The target is a HEPN domain-containing protein from Mesorhizobium.

Target sequence: MDENKTEKKSKVVYGVGVTPYGMYLMAQNCRAAADALENILVRPRTSNHPRRFLYYQATEHFLRTFLRLNSQELEKIQGFGHRWGDMLDCCNSYGLVIPANVEKYIRLCALNNALVGIRYEYELDLDPGTGKKATRSTLPLEKTIYALELAVGEAIEQTGREVFKRPDPPWLDQPRSKADRTSDNHL

Starting minibinder, the first template: SKKAEEAKEEFERQFDEQGFDANDDGDMLRLLDFADELPEKLDSDDDFLEFLDFAESMFRKLKQ

In silico complex, binder last:
């Protein structure tokens, strides 16, 4: 880990995450770790907080990576904190293109301060025998991360650097509601 | 779509019964939890976007 010899009154920034590619690798590692946690439950009916936290971290790292590619100062990027809405506004000004539902979902997460909130979310579904799921869906986060990973990866490749292509997520070609549509057609 | 309308109606029902305070972190987390379960129930990403637009409009009204 290299120490940053900053000449200004700014925060010291260390490690591989200082470069756009390094930040991209960190985002990919968070996503891959979250993917690996898909079926891990510490106890029945506990939430999947660690998995969701890693997906939130990946989301933030991808946004910061795009800012790094288009903004030179790490201090400015760090100054956003966890304000994903402000980060996304800045990313949009530099031409980030992602699906509209992804953008709206990121903004919903920003309104809820989701990254900070998940670290202190202590509510658990402790009502055994009801059949309620203890885990929460990660699908909107997975779709968000997929869109960001592709869009930011393309921006990195435009600088002349190859990125490691992620494996396709299992939901990518799966019709979620095909059976429902078929049933509706029989009405 | 029909499923998007059902999601909006269910959200409004919970909103009316429980009350949502846009400045209460706990209530905002409950909204996110509701939204997180929708993609598995909805037919398309367009339906999810329709719900997200609806929720955004309700937040704007609450912040006045």
């Amino acid at each position: 880990m290299d120490e940053n010899k900053t000449e200004k009154k700014s925060k010291v920034v260390y490690g591989v995450g200082v470069t756009p590619y390094g930040m991209y690798l960190m985002a990919q590692n968070c996503r891959a770790a979250a993917d690996a946690l898909e079926n891990i439950l510490v106890r029945p009916r506990t939430s999947n907080h660690p998995r969701r936290f890693l997906y939130y971290q990946a989301t933030e790292h991808f946004l910061r990576t795009f800012l790094r590619l288009n903004s030179q100062e790490l201090e400015k990027i760090q100054g956003f904190g966890h304000r994903w809405g402000d980060m996304l506004d800045c990313c949009n000004s530099y031409g980030l293109v992602i699906p509209a539902n992804v953008e709206k979902y990121i903004r919903l997460c920003a309104l809820n301060n989701a990254l900070v909130g998940i670290r202190y979310e202590y509510e658990l579904d402790l009502d055994p025998g009801t059949g309620k799921k203890a885990t929460r869906s990660t699908l909107p986060l997975e779709k968000t991360i997929y869109a960001l990973e592709l869009a930011v990866g393309e921006a990195i490749e435009q600088t002349g650097r190859e990125v490691f292509k992620r494996p396709d997520p299992p939901w990518l070609d799966q019709p979620r509601s095909k059976a429902d549509r078929t049933s509706d057609n029989h009405l | 779509s029909k499923k998007a309308e059902e999601a909006k109606e269910e959200f409004e029902r919970q909103f009316d019964e429980q009350g949502f305070d846009a400045n209460d972190d706990g209530d905002m987390l409950r909204l996110l939890d509701f939204a997180d379960e929708l993609p598995e129930k909805l037919d398309s990403d367009d339906d999810f976007l329709e719900f997200l637009d609806f929720a955004e409009s309700m937040f704007r009204k609450l912040k006045q």

All structures here are computed rather than measured, as is every verdict that a substitution strengthens, weakens or maintains binding.

What does A4L+L29F+S44D do, changing the binder's helix 1, helix 2 and the following loop?

Prediction: The variant is predicted to bind worse. In the template, L29 rests against target E121 and hydrogen-bonds through its backbone to target N112, S44 grazes target R176, and A4 has no lasting contact. The variant cannot be placed reliably, and no one substitution can be blamed.

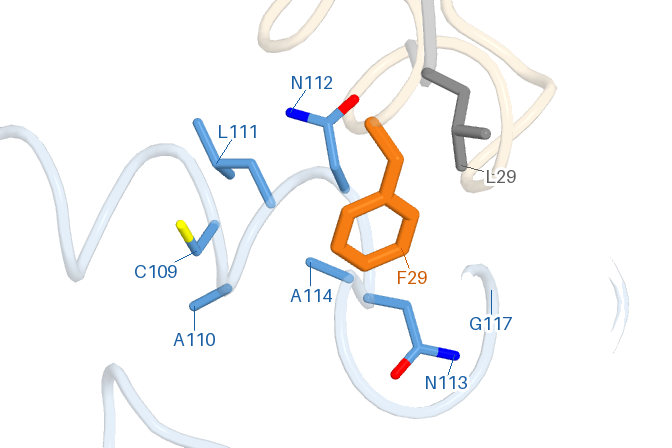
L29F overlaid on the template's pose near target N112, N113 and A114, with the old side chain gray, the new one orange and target residues blue. Dashes in these pictures mark polar contacts in a single prediction; some don't hold up in repeat predictions, and the text doesn't count them.

How does D33N+L42P+D43T fare, in helix 2 and the loop?

Prediction: The predicted effect is negative. Binder D33 forms a salt bridge with target R136 but lies near the like-charged target E121. D43 hydrogen-bonds to target S177, and L42 brushes target R176. Proline may distort the loop, though the variant's position is too uncertain to tell.

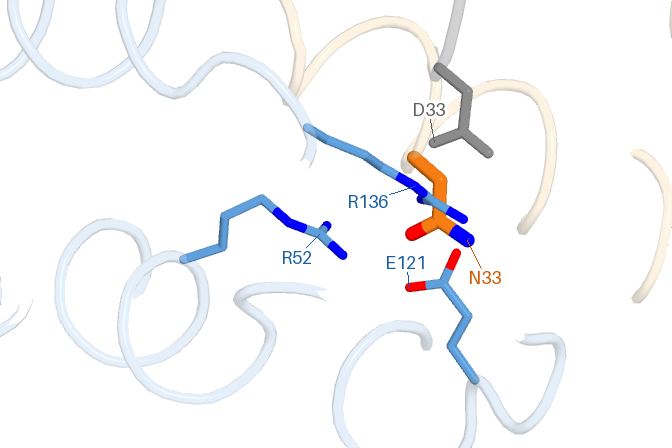
D33N overlaid on the template's pose, with target R52, E121 and R136.

What if helix 2 receives D25P alone?

Prediction: This is predicted to diminish binding. Binder D25 has no stable partner on the target and the variant has no dependable pose, so contacts do not explain the result. Proline may restrict the local backbone unfavorably.

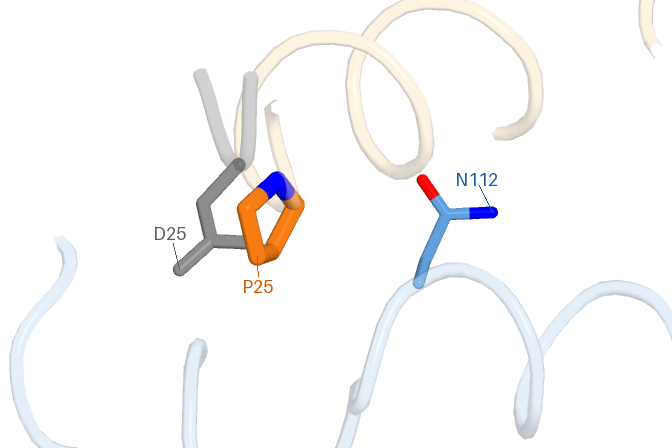
D25P overlaid on the template's pose beside target N112.

Does shortening an acidic side chain in helix 2, with E37D, matter?

Prediction: The variant is predicted to bind more weakly. Binder E37 hydrogen-bonds to the backbone of target S137. Aspartate is one carbon shorter and may reach it less easily in this template, although no trustworthy model confirms that.

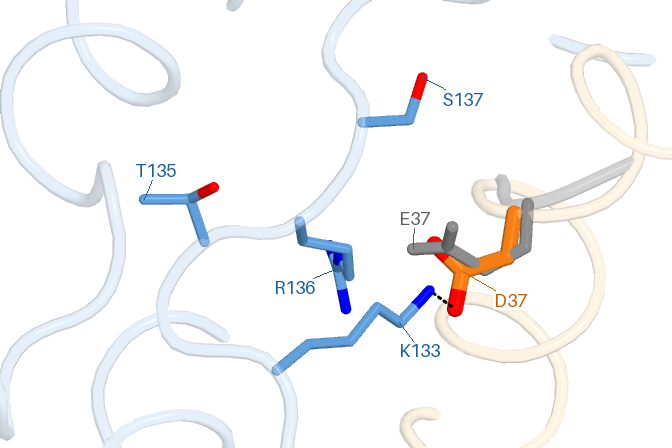
E37D with target K133, R136 and S137.

What follows from E40G, at the end of helix 2?

Prediction: It is predicted to be deleterious. The template's E40 hydrogen-bonds to target S137. Glycine has no side chain and loosens helices, and either property could explain why the variant finds no clear position on the target.

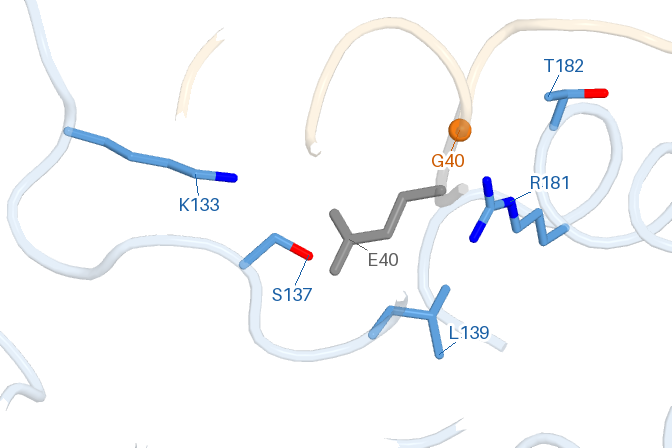
E40G with target K133, S137 and L139.

How does helix 3 respond to L49F+D53E+E56D?

Prediction: Worse binding is predicted. Binder L49 lies against target A100, N101 and K104, while D53 and E56 both form salt bridges with that lysine. The substitutions preserve charge and hydrophobicity, which suggests that size and reach matter here, but the new contacts are unresolved.

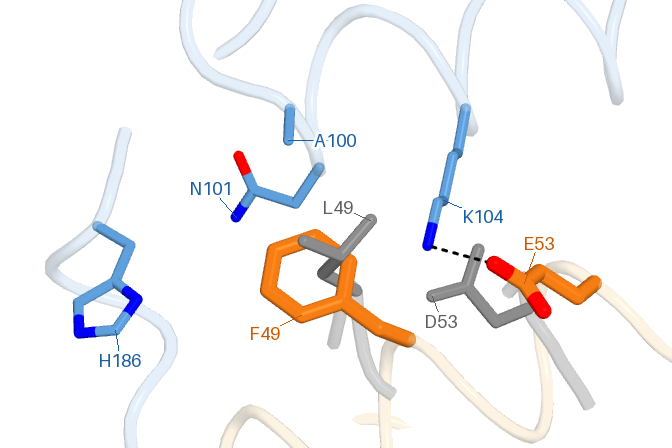
L49F and D53E with target A100, N101 and K104.

What happens when M28Y+L31W+D45Y adds aromatic rings to helices 2 and 3?

Prediction: The combination is predicted to diminish binding. In the template, M28 skims target N112, L31 contacts target L108, and D45 touches target N101 while pairing with target K143 and R176. The variant docks with no certainty, and both lost charge and added bulk are plausible causes.

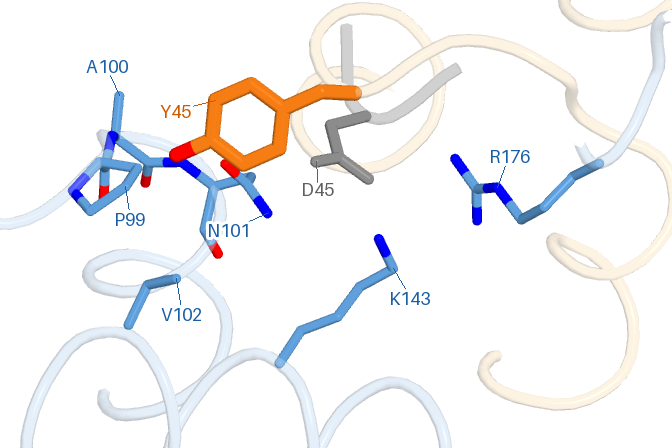
D45Y overlaid on the template's pose, with target N101, K143 and R176.

And L29G+L49F+F59Y, across the same two helices?

Prediction: This variant is predicted to bind more weakly. It alters the packing of binder L29 against target E121, L49 against target A100, N101 and K104, and F59 against target L111, with no credible arrangement to replace it. L49F again comes with other substitutions, so its own effect is unknown.

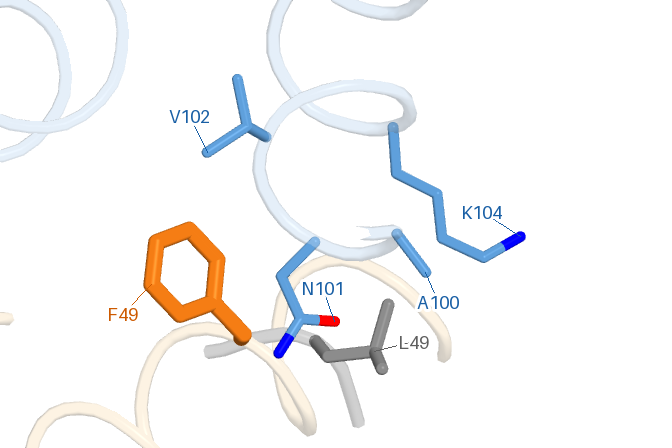
L49F with target A100, N101, V102 and K104.

What is the effect of L32F, in the middle of helix 2?

Prediction: The predicted effect is negative. Binder L32 nestles among target Y105, L108 and N112. A rigid, larger ring may fit that space poorly despite being hydrophobic, though where it would sit remains unclear.

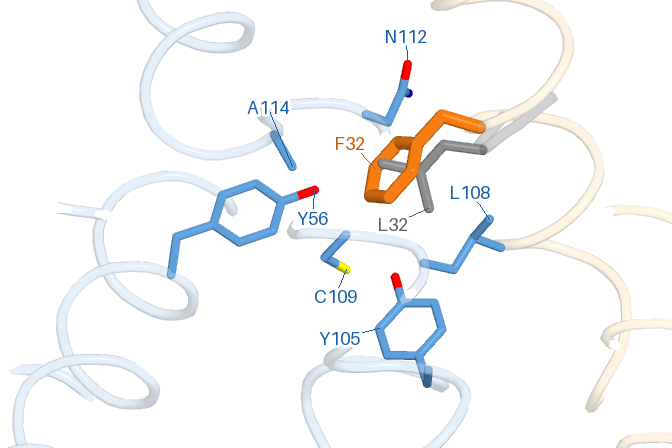
L32F with target Y105, L108, C109 and N112.

What does D45N+F48N+L49P do to the start of helix 3?

Prediction: It is predicted to be deleterious. The variant, which cannot be positioned with confidence, gives up the charge that pairs D45 with target K143 and R176. It also replaces the F48 ring lying on target Y105 and P140, and the leucine beside target A100, N101 and K104. Proline could break the helix, but its share cannot be separated.

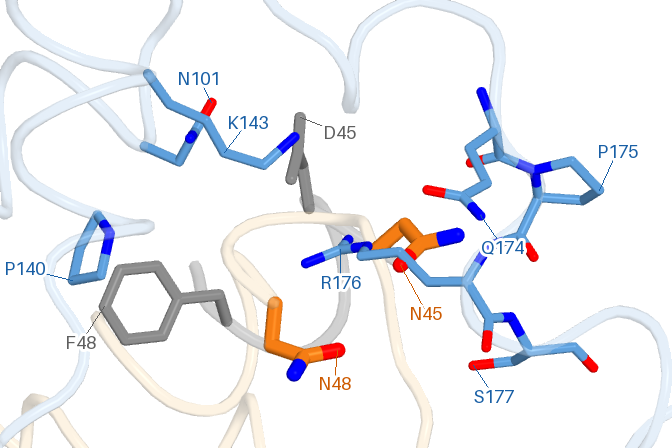
D45N and F48N overlaid on the template's pose, with target N101, P140, K143 and R176.

How does A35Y in helix 2 compare with the template?

Prediction: It is predicted to bind worse. Binder A35 only just reaches target L108. There may be too little room for tyrosine, an inference that the uncertain model of the variant cannot test.

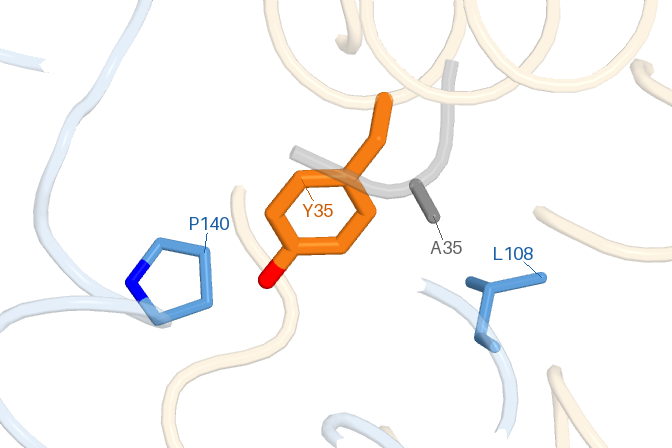
A35Y overlaid on the template's pose, with target L108 and P140.

What about L31A+D33P+E40P, all in helix 2?

Prediction: Weaker binding is predicted. The original residues meet target L108, R136 and S137, respectively, and their replacements yield no reliable complex. Proline lacks the backbone hydrogen that helices use for bonding, so helix damage is a reasonable suspicion.

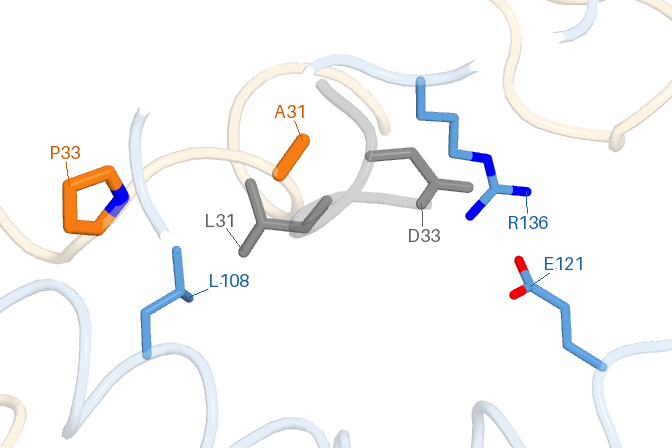
D33P and L31A overlaid on the template's pose, with target L108, E121 and R136.

What comes of making one helix 2 position polar with L31Q?

Prediction: The substitution is predicted to diminish binding. Binder L31 leans on target L108, while glutamine's contacts cannot be established. The polar amide may disturb that packing or the binder's own hydrophobic core.

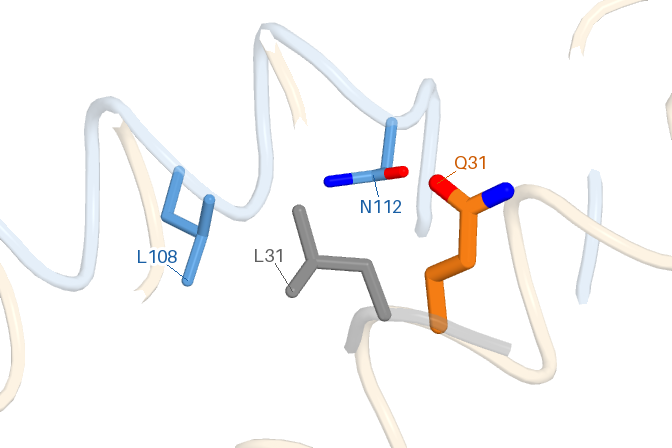
L31Q with target L108 and N112.

How does D33Y fare, trading an acid for a ring in helix 2?

Prediction: It is predicted to be about neutral, and the starting design remains the template. Binder Y33 gives up the salt bridge to target R136 and escapes the like charge of target E121. Instead, it hydrogen-bonds to target H49 and lies against target R52 and R136.

Elsewhere, binder D25, M28 and L29 gain contacts with target N113, N112 and I118, respectively, while binder L31, L32 and P39 lose theirs with target L108, Y105 and L139. Gains and losses appear to cancel.

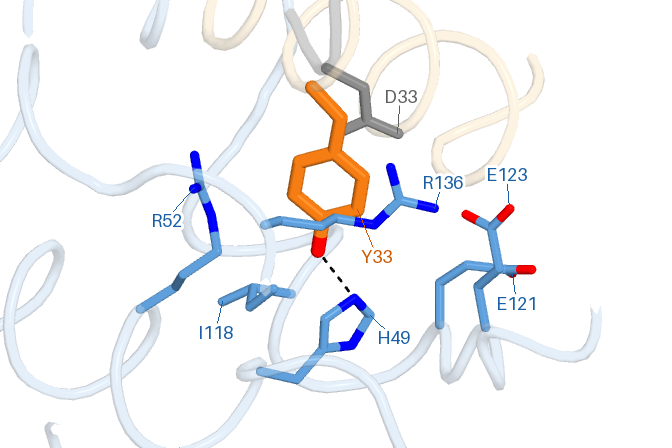
D33Y with target H49, R52, E121 and R136.

What does D33M+E37D+F59V do, in helices 2 and 3?

Prediction: This variant is predicted to bind far more tightly and becomes the template. Binder M33 lies along target R136, without the old salt bridge but also without a negative charge beside target E121. D37 keeps the hydrogen bond to the backbone of target S137 and adds a salt bridge to target K133. V59 only grazes target L111, where F59 made fuller contact. Binder E56 also settles against target K104, and P39 loses its backbone hydrogen bond to target R176.

Relief of repulsion may contribute, but D33Y removes the same charge with no net gain. Since E37D alone is predicted to be deleterious, its partners either outweigh it or change its effect. No single substitution can take the credit.

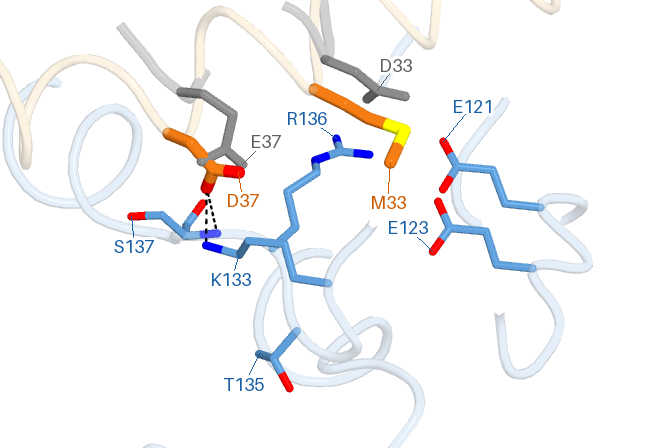
D33M and E37D with target E121, K133, R136 and S137.

On this template, what happens when F48D replaces a helix 3 ring with an acid?

Prediction: It is predicted to boost binding and is carried forward. Binder F48 rests on target Y105 and P140, whereas D48 hydrogen-bonds to target N101 and forms a salt bridge with target R176. An acid probably suits these polar neighbors.

The binder also shifts, so the benefit may not be purely local. Its D25 gains a hydrogen bond to target N113, M28 moves from target L111 to N112, and L29 reaches target Y56. L29 loses its backbone bond to target N112, and L31 leaves target L108.

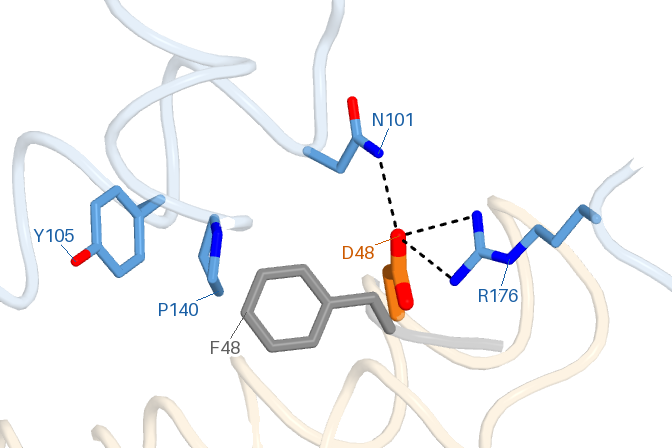
F48D with target N101, Y105, P140 and R176.

What does a longer side chain do near the end of helix 3, with V59M?

Prediction: The predicted effect is negative, so the template keeps valine. In the current pose, binder V59 touches target L111 and N112, while M59 touches target L108 and N112. Binder D45 gains contact with target N101, and E56 with target K104 and L108. However, binder L29, R30 and D53 lose packing against target G117, E123 and K104, respectively. These mixed changes offer no clear explanation.

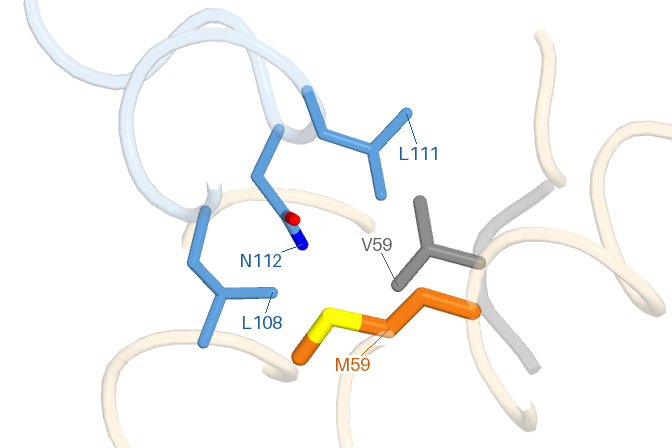
V59M with target L108, L111 and N112.

How does P39L fare, late in helix 2?

Prediction: It is predicted to be beneficial and joins the template. Binder P39 contacts target P140, while L39 spans target P140 and Y105, the pair that F48 once covered. Binder D45 also gains packing against target N101. Leucine plausibly covers this hydrophobic patch more fully and may make the helix more regular.

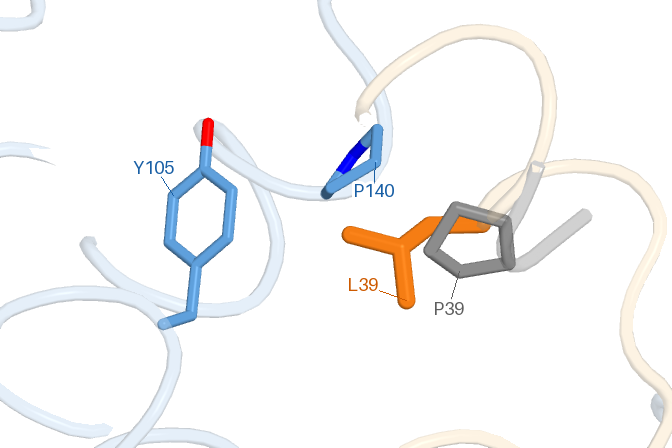
P39L with target Y105 and P140.

The best design overall carries D33M+E37D+P39L+F48D+F59V. It is predicted to bind far better than the start, with a confidently modelled interface.

Final sequence: SKKAEEAKEEFERQFDEQGFDANDDGDMLRLLMFADDLLEKLDSDDDDLEFLDFAESMVRKLKQ

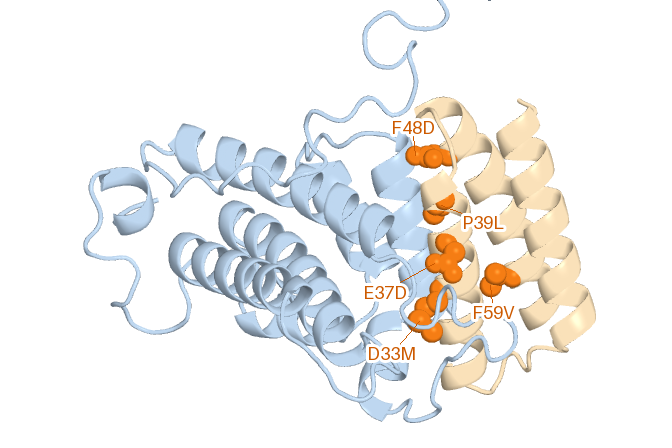
The final complex, with the target pale blue, the binder pale orange and side chains that differ from the start as orange spheres.

For this target, the predictions favor aliphatic side chains along binder helix 2. L29 meets target Y56, A114, I118 and E121, and L32 fits against target L108, C109 and N112. Uncharged M33 lies along target R52 and R136, and L39 covers target Y105 and P140. Charged binder residues surround them: R30 pairs with target E121 and E123, D36 with target R52, and D37 now with target R136, while D37 and E40 hydrogen-bond to target S137. R30 and D36 are never varied, so their value is inferred from structure alone.

On helix 3, the predictions favor acids facing the target's basic residues, with binder D45 and D48 at target R176 and nearby N101, and binder D53 and E56 at target K104. Binder L49 and L52 supply packing around target N101 and K104. At binder position 59, beside target L111, valine is preferred to methionine.

The predictions discourage large rings at binder positions 32 and 35, glutamine at 31, glycine at 40 and proline at 25, and every other variant that adds a proline is also predicted to bind worse. These preferences come from particular templates, and as E37D shows, a substitution that is unfavorable alone can still belong to a favored combination.